# Editing an antibody Fv against a BrnT family toxin

A tryptophan in a loop near the N-terminus is the most distinctive residue of this site on a bacterial BrnT family toxin. Nearby lie short helices, several glutamates and a histidine, with arginines on the strands beyond. The binder is an antibody Fv.

Target sequence: MEFRWIEWNVQHIAQHGVEPEEAEEVVLTGVTMKGREDTLIATGPTSEGRFLFVVYKKDGNQVFVITARNMTEKEKRSWRKRYGKKKRRP

Starting Fv: VH: EVQLQQSGPELVKPGASVKMSCKASGYTFTKHAIHWVKQKPGQGLEWIGYIWSRYNIIKYNEKFKGKATLTSDKSSSTAYMELSSLASEDSAVYYCARLKGGNYFQYWGQGTLVTVSA VL: NIMMTQSPSSLAVSAGEKVTMSCKSSQSLVDSDSKENSLAWYQQKPGQSPKLLIYWASTRDSGVPDRFTGSGSGTDFTLTISSVQAEDLAVYYCHQDRYPKTFGGGTKLEIK

Predicted complex (target, then binder):
Amino acid sequence: MEFRWIEWNVQHIAQHGVEPEEAEEVVLTGVTMKGREDTLIATGPTSEGRFLFVVYKKDGNQVFVITARNMTEKEKRSWRKRYGKKKRRP
Amino acid sequence: EVQLQQSGPELVKPGASVKMSCKASGYTFTKHAIHWVKQKPGQGLEWIGYIWSRYNIIKYNEKFKGKATLTSDKSSSTAYMELSSLASEDSAVYYCARLKGGNYFQYWGQGTLVTVSA
Amino acid sequence: NIMMTQSPSSLAVSAGEKVTMSCKSSQSLVDSDSKENSLAWYQQKPGQSPKLLIYWASTRDSGVPDRFTGSGSGTDFTLTISSVQAEDLAVYYCHQDRYPKTFGGGTKLEIK
């Protein structure tokens, strides 16, 4: 999977205080769903525990991030309820 | 441990240029941008811009376009800032800094003092 | 650009006293999508680099004493030190992280 970063999308996510590698991590490791108009949405935590909501487009193996922001507290609660891993007994 | 080690103080003449360095350690240099911040003596802080070395993505505060030039060397994990056409208003401490999780500056270098003197 | 205005510019208090300082932004710092306030506070002791204290308006960074409390939302934010210690002698800056990133002018805290 190859990410395309240009001044526009780097600046756009910077308005939410998000750096490109954080958005990449969530696209690669998060939960994916369909968005509007052929977009995709990835949600989940980074390895540092920051929960992001990432909107992107995919063209073959190339990914273009459109926007990325923190998840709201409501979104994080719903996410943990639906996708949070259950504790496994050893 | 994340550390940012900056080059030593510079005493320079008006009209000259100066290039300072910020050597990063304790993390993968290409994964995080290096930001630069100016502080004039007894004054507040001004954000200059950043460089993300992975794709050589550079973003400047418009105020510093033409004054500051950001570069990096991935092999040495070092970011550089060059200040051109130095004037007395460029006398300041210049910090490099790195964000925590993309939001706020957790990690700061010790600062590089630039003094522009005739 | 978002202007960040801090007040007072300086103050002096005795150890153990409560201190409150203000930061106002020219635009709301609430992200309309995430509802998060993108406001941080930094402490800069004499001769040192700035140190992060508070992020997201009210979250203390790891290792920051609980006497430091950030509060506020939208355009009005407050840093409170509930019982000032001698080591709190510093200039305190607020910061917003939208482009271009901007800092307040600082509040200098002196201990009598």
């Amino acid at each position: 999977m190859e990410f395309r970063w240009i001044e526009w999308n780097v600046q756009h996510i910077a308005q939410h205080g998000v750096e490109p590698e954080e958005a990449e991590e969530v696209v690669l490791t998060g939960v994916t769903m369909k968005g509007r108009e052929d977009t995709l949405i990835a949600t989940g935590p980074t390895s540092e525990g920051r929960f992001l909501f990432v909107v992107y487009k995919k063209d073959g193996n190339q990914v273009f991030v459109i926007t990325a922001r923190n998840m709201t507290e409501k979104e994080k609660r719903s996410w943990r309820k639906r996708y949070g891993k259950k504790k496994r007994r050893p | 441990e994340v550390q940012l080690q900056q080059s030593g103080p510079e005493l320079v003449k008006p009209g000259a240029s100066v290039k300072m360095s910020c050597k990063a350690s304790g993390y993968t240099f290409t994964k995080h941008a290096i930001h630069w911040v100016k502080q004039k003596p007894g004054q507040g802080l001004e954000w200059i811009g950043y460089i993300w070395s992975r794709y050589n993505i550079i973003k400047y505060n418009e105020k510093f376009k033409g004054k500051a030039t950001l570069t990096s060397d991935k092999s040495s994990s070092t970011a550089y800032m060059e200040l051109s056409s130095l004037a007395s208003e460029d006398s300041a401490v210049y910090y490099c800094a790195r964000l925590k999780g993309g939001n706020y500056f957790q990690y700061w270098g010790q600062g590089t003092l630039v003094t522009v003197s005739a | 650009n978002i202007m960040m205005t801090q007040s007072p510019s300086s103050l002096a208090v005795s150890a153990g006293e409560k201190v409150t300082m203000s930061c106002k932004s020219s635009q709301s710092l609430v992200d309309s999508d995430s509802k998060e306030n993108s406001l941080a506070w930094y402490q800069q002791k004499p001769g040192q680099s700035p140190k992060l204290l508070i992020y997201w308006a009210s979250t203390r960074d790891s290792g920051v004493p609980d006497r430091f409390t950030g509060s506020g939302s939208g355009t009005d934010f407050t840093l409170t030190i509930s019982s000032v210690q001698a080591e709190d002698l510093a200039v305190y800056y607020c910061h917003q992280d939208r482009y271009p990133k901007t800092f307040g002018g600082g509040t200098k805290l002196e201990i009598k």

All structures and binding effects here are computed, so experiments might show something different. HC and LC mark the Fv's heavy and light chains, each numbered sequentially, and residues without a chain label belong to the target. Each variant is compared with the reference, the best design so far.

## HC Y55→F / HC K59→R / LC R98→Y

In CDR-H2, HC Y55 rests on W5 and HC K59 against Q11, while LC R98 in CDR-L3 grazes A14 and Q15. The combination is predicted to impair binding. The variant has no reliable pose, so its contacts cannot be read.

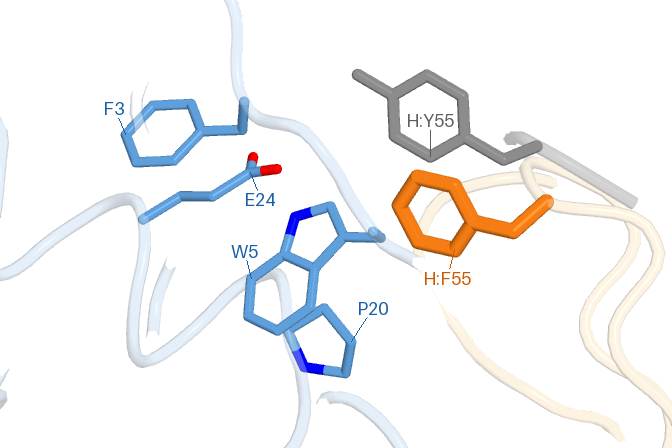
HC Y55→F near W5, P20 and E24, with the old side chain gray, the new one orange and target residues blue. Dashes in these pictures mark polar contacts in a single prediction; only those that persist from model to model count as bonds in the text.

## LC D31→S / LC D33→P / LC R98→H

LC D31 in CDR-L1 hydrogen-bonds to H16, LC D33 brushes H16, R69 and T72, and LC R98 grazes A14 and Q15. Predicted affinity is lower. The pose is uncertain, though serine may be too short to reach H16, and proline could distort the loop.

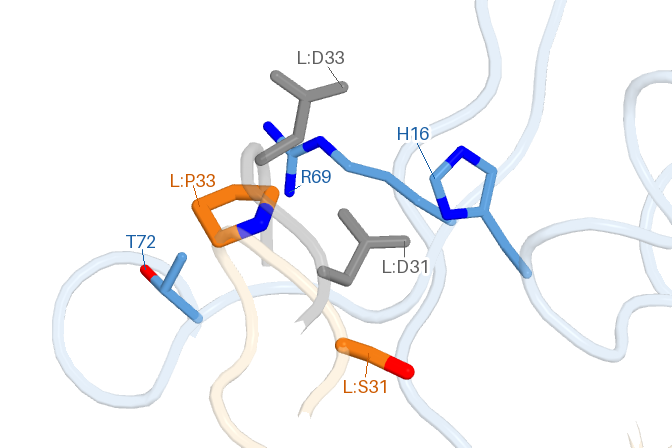
LC D33→P and LC D31→S beside H16, R69 and T72.

## HC Y50→F / LC E36→Q / LC D97→P

LC E36 hydrogen-bonds to N70. HC Y50 only skims V10, as LC D97 does A14 and G17. The set is computed to be unfavorable. It removes a hydroxyl and two charges at once, and with no dependable pose I cannot say which matters.

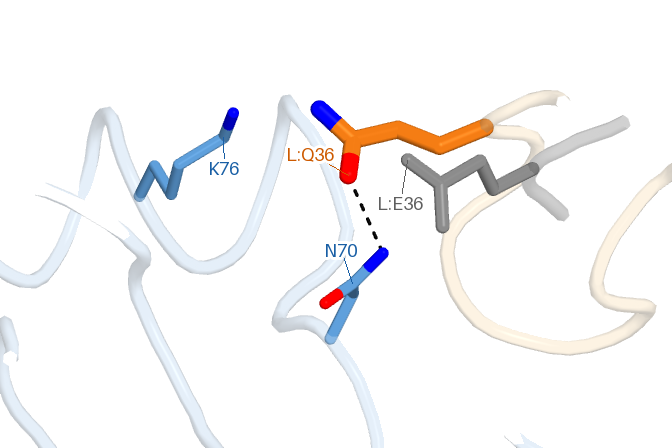
LC E36→Q near N70 and K76.

## LC S34→G / LC R98→M / LC Y99→V

LC S34 lies against N70, LC Y99 against Q11, and LC R98 at the edge of A14 and Q15. This variant is predicted to bind far worse. Its placement is unresolved, leaving the loss unexplained.

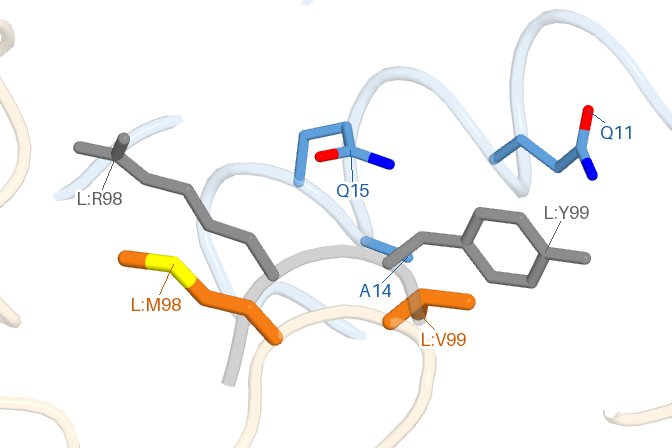
LC Y99→V and LC R98→M with Q11, A14 and Q15.

## LC Y99→W

Here the CDR-L3 tyrosine that leans on Q11 changes alone. The predicted effect is negative. No clear pose emerges, but the larger indole may be hard to accommodate beside the helix.

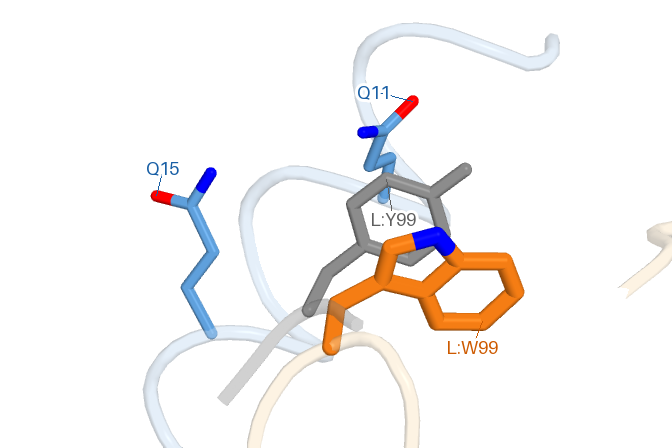
LC Y99→W beside Q11 and Q15.

## HC K31→S / HC R54→H / LC D33→Y

HC R54 forms a salt bridge with E24. HC K31 just reaches E21, and LC D33 brushes H16, R69 and T72. Predicted affinity is much lower. The pose is unreliable, but giving up two positive charges opposite a glutamate-rich helix is a plausible cost.

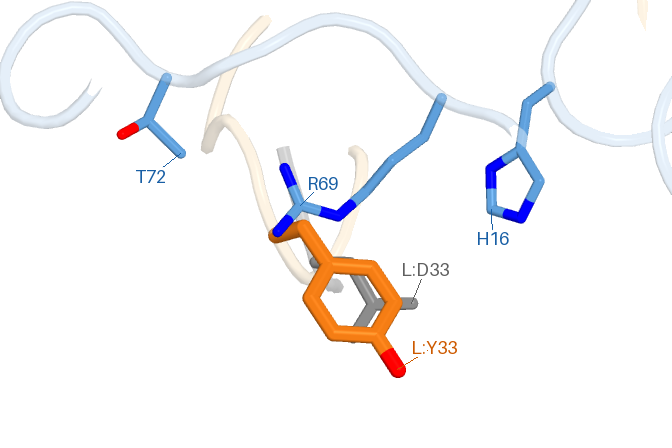
LC D33→Y near H16, R69 and T72, with the variant laid onto the reference pose.

## HC N103→Y

This CDR-H3 asparagine makes only glancing contact with G17 and R50. Tyrosine is predicted to impair binding. Without a trustworthy pose, I can only suspect that there is too little room for a ring.

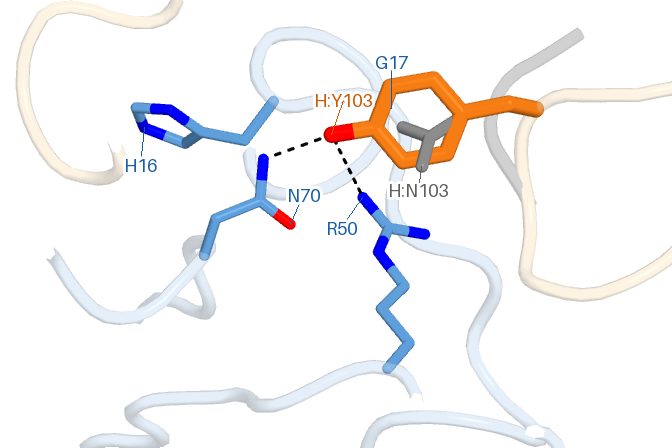
HC N103→Y among H16, G17, R50 and N70.

## HC W52→Y / LC E36→D / LC Y99→P

HC W52 lies against W5 and P20, LC E36 hydrogen-bonds to N70, and LC Y99 leans on Q11. Together the edits are computed to be strongly favorable, and this variant becomes the reference.

HC Y52 keeps P20, meets V10 and hydrogen-bonds to E19. LC D36 retains the bond to N70, and LC P99 settles against A14. All three side chains are smaller, which may let the Fv seat more closely, although the credit cannot be divided.

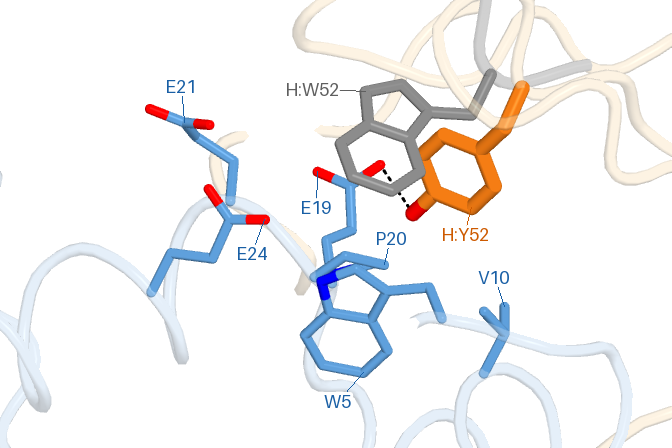
HC W52→Y with W5, V10, E19, P20 and neighboring residues.

## LC D61→E

This CDR-L2 aspartate has no persistent contact with the target. Predicted affinity is essentially unchanged, and the reference stays. Glutamate makes no lasting contact either, as suits a conservative change outside the interface. Elsewhere, LC W56 gains contact with N70 and HC Y50 loses a hydrogen bond to Q11.

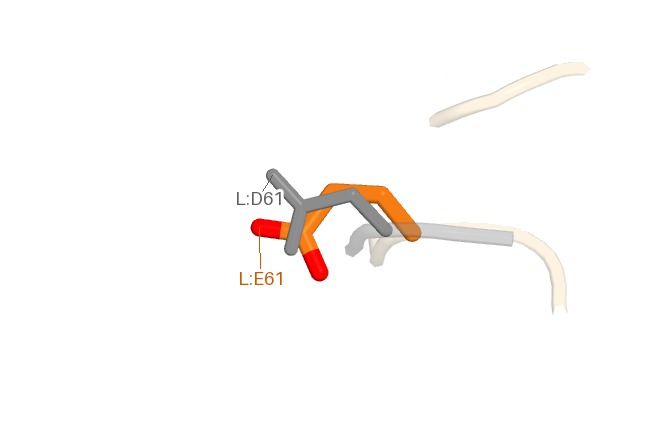
LC D61→E, with no target residue close enough to draw.

## HC Y52→W / HC G102→Q / LC W56→E

HC Y52 contacts V10 and P20 and bonds to E19. HC G102 skirts G17, V18, E19, E22 and R50, and LC W56 lies against R50. The predicted effect is strongly negative. No convincing pose results. Renewed bulk at HC 52, crowding at HC 102 and loss of the ring beside R50 could each contribute.

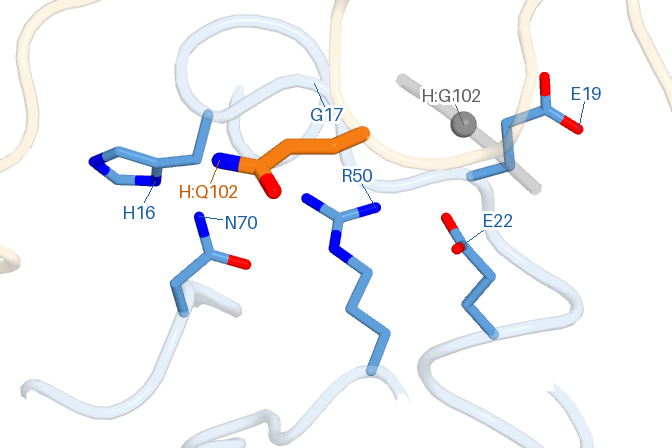
HC G102→Q surrounded by G17, E19, E22, R50 and neighboring residues.

## HC N103→G / HC F105→L / LC D97→N

In the reference, HC N103 hydrogen-bonds to R50, HC F105 has no stable target contact, and LC D97 grazes A14 and G17. The edits are predicted to improve binding, and all three are carried forward.

HC G103 only brushes G17 and R50, while HC L105 and LC N97 behave like their predecessors. Elsewhere, the HC A33 backbone bonds to E19, HC I57 reaches E7 and LC W56 meets N70. Hydrogen bonds are lost from HC Y50 to Q11, HC Y52 to E19 and the HC G101 backbone to R50. The Fv may be reseating around a slimmer CDR-H3, but the contacts do not clearly explain the gain.

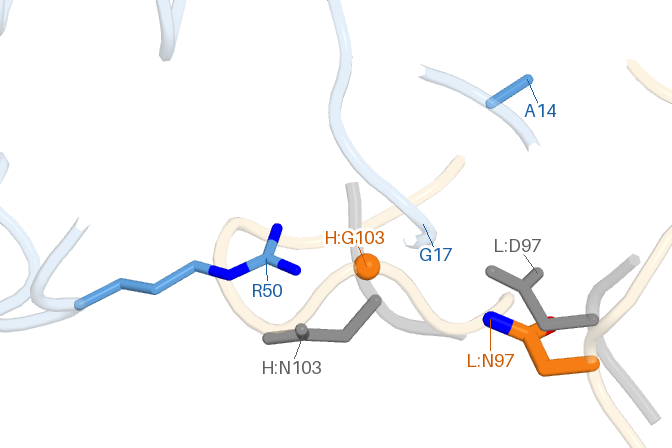
HC N103→G and LC D97→N near A14, G17 and R50.

## HC I58→H / LC D31→S / LC D33→N

HC I58 skims E7 and Q11, LC D31 bonds to H16, and LC D33 lies along R69. The variant is predicted to bind worse. HC H58 still skims E7 and LC N33 keeps R69, but LC S31 loses steady contact with the target. The missing bond to H16 is the likeliest cause, though it is not isolated here.

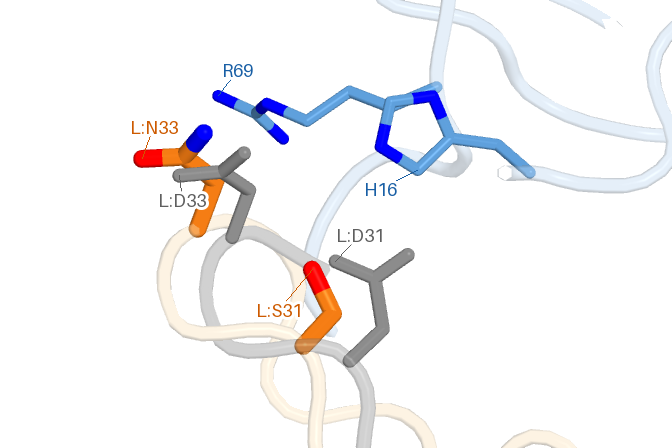
LC D33→N and LC D31→S beside H16 and R69.

## HC Y55→F

The tyrosine resting on W5 loses its hydroxyl, this time with no accompanying edits. Predicted affinity is higher, so phenylalanine joins the reference. The ring still lies on W5, suggesting that this contact is hydrophobic and the hydroxyl costs more to desolvate than it returns. The earlier loss involving this edit may reflect its companion edits or the different background.

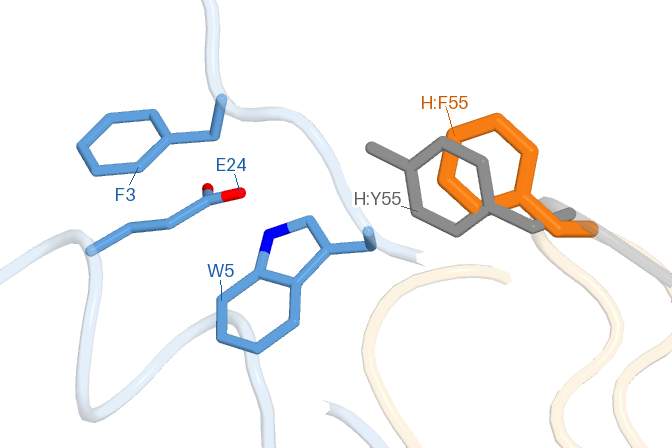
HC Y55→F with F3, W5 and E24.

## HC K31→H / HC G102→W / LC D31→W

HC K31 lies against E21, the HC G102 backbone bonds to R50, and LC D31 bonds to H16. This set is computed to be highly unfavorable. HC H31 stays on E21, HC W102 presses against E48 and R50, and LC W31 covers Q15 and H16. Both hydrogen bonds are gone, and aromatic bulk seems a poor substitute on this polar surface.

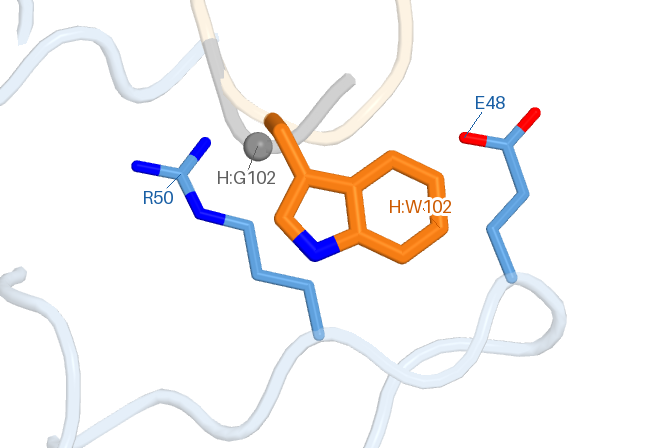
HC G102→W next to E48 and R50.

## HC Y50→D / HC G103→D / LC D33→Q

HC Y50 sits against A14, HC G103 brushes G17 and R50, and LC D33 lies along R69. The predicted effect is negative.

HC D50 loses contact with the target, HC D103 gains no salt bridge to R50, and LC Q33 keeps R69. HC K59 and LC D31 add contact with Q11 and H16 respectively, but the HC G102 backbone bond to R50 disappears. Losing that bond and the ring over A14 may outweigh the additions.

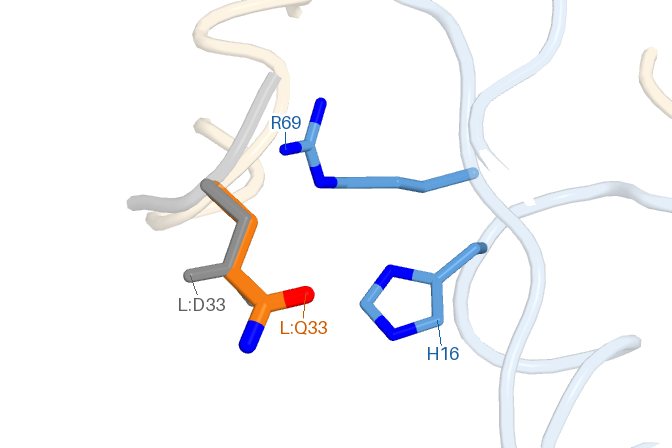
LC D33→Q near H16 and R69.

## LC D33→Q

The aspartate along R69 now changes alone. The edit is computed to be about neutral and is not kept. Glutamine holds R69 and adds a hydrogen bond to H16, perhaps offsetting the lost charge. This points to the HC edits as the source of the preceding loss.

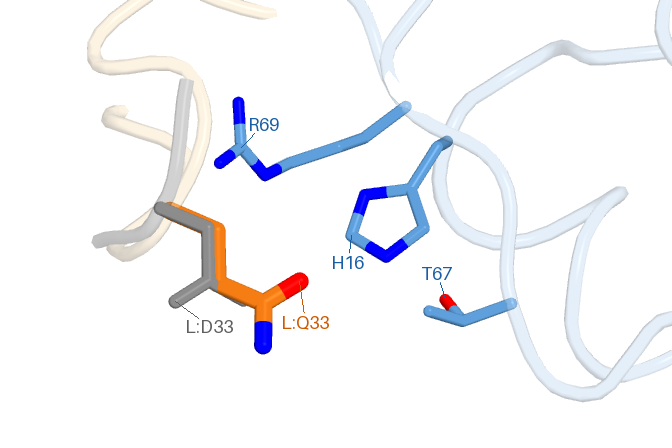
LC D33→Q with H16, T67 and R69.

## LC D31→K

This edit reverses the charge on the side chain that bonds to H16. It is predicted to impair binding. Lysine finds no steady partner, LC S34 leaves N70, and the HC G102 backbone bond to R50 gives way to one from HC G101 to E48. H16 appears to favor a short acidic partner, consistent with the serine and tryptophan variants.

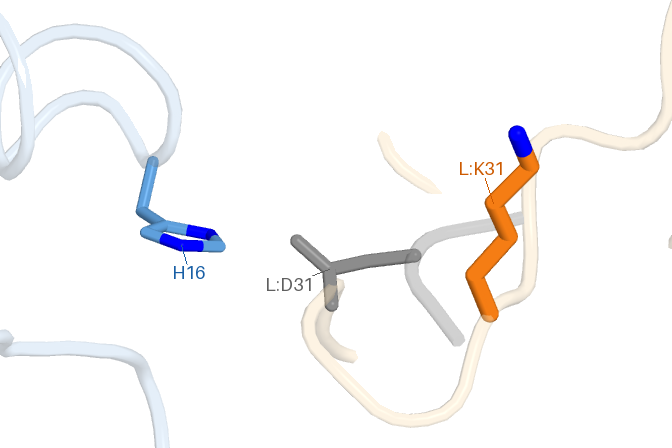
LC D31→K beside H16.

## LC D36→E

LC D36 sits against N70 and hydrogen-bonds to it. With glutamate restored, predicted affinity hardly moves, and aspartate stays. The longer side chain keeps both interactions, though it approaches the like-charged E73. Either acid seems to serve, so the earlier large gain probably owes more to HC Y52, LC P99 or both.

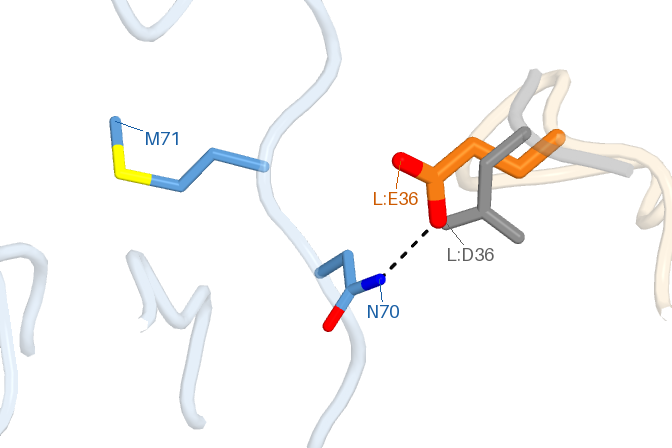
LC D36→E near N70 and M71.

## What the target wants

The best design carries HC W52→Y / HC Y55→F / HC N103→G / HC F105→L / LC E36→D / LC D97→N / LC Y99→P. It is predicted to bind far better than the start, with a confidently modelled interface.

Final Fv: VH: EVQLQQSGPELVKPGASVKMSCKASGYTFTKHAIHWVKQKPGQGLEWIGYIYSRFNIIKYNEKFKGKATLTSDKSSSTAYMELSSLASEDSAVYYCARLKGGGYLQYWGQGTLVTVSA VL: NIMMTQSPSSLAVSAGEKVTMSCKSSQSLVDSDSKDNSLAWYQQKPGQSPKLLIYWASTRDSGVPDRFTGSGSGTDFTLTISSVQAEDLAVYYCHQNRPPKTFGGGTKLEIK

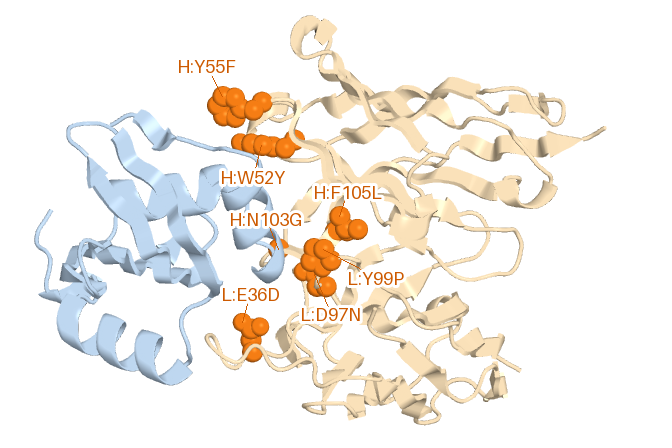
The final complex, with the target pale blue, the binder pale orange and side chains that differ from the start as orange spheres.

The predictions favor a hydrophobic CDR-H2, with phenylalanine at HC 55 on W5, tyrosine at HC 52 on P20 and isoleucine at HC 57 across I6, E7 and V10. HC Y50 and the compact LC P99 cover A14. The acidic patch is met by HC R54, bridging E21 and E24, by HC K31 against E21, and by hydrogen bonds from HC H32 and the HC A33 backbone to E19.

Near R50, they favor glycines at HC 102 and HC 103, with LC W56 spanning R50 and N70. CDR-L1 is best served by aspartate at LC 31 for H16 and either acid at LC 36 for N70, while LC 33 tolerates glutamine.

The models argue against extra bulk at HC 102, HC 103 or LC 99, against replacing LC D31, and against removing positive charge opposite the glutamates. Single edits directly support only the preference for HC F55 and the warnings against HC Y103, LC W99 and LC K31. The other preferences rest on grouped edits and modelled contacts.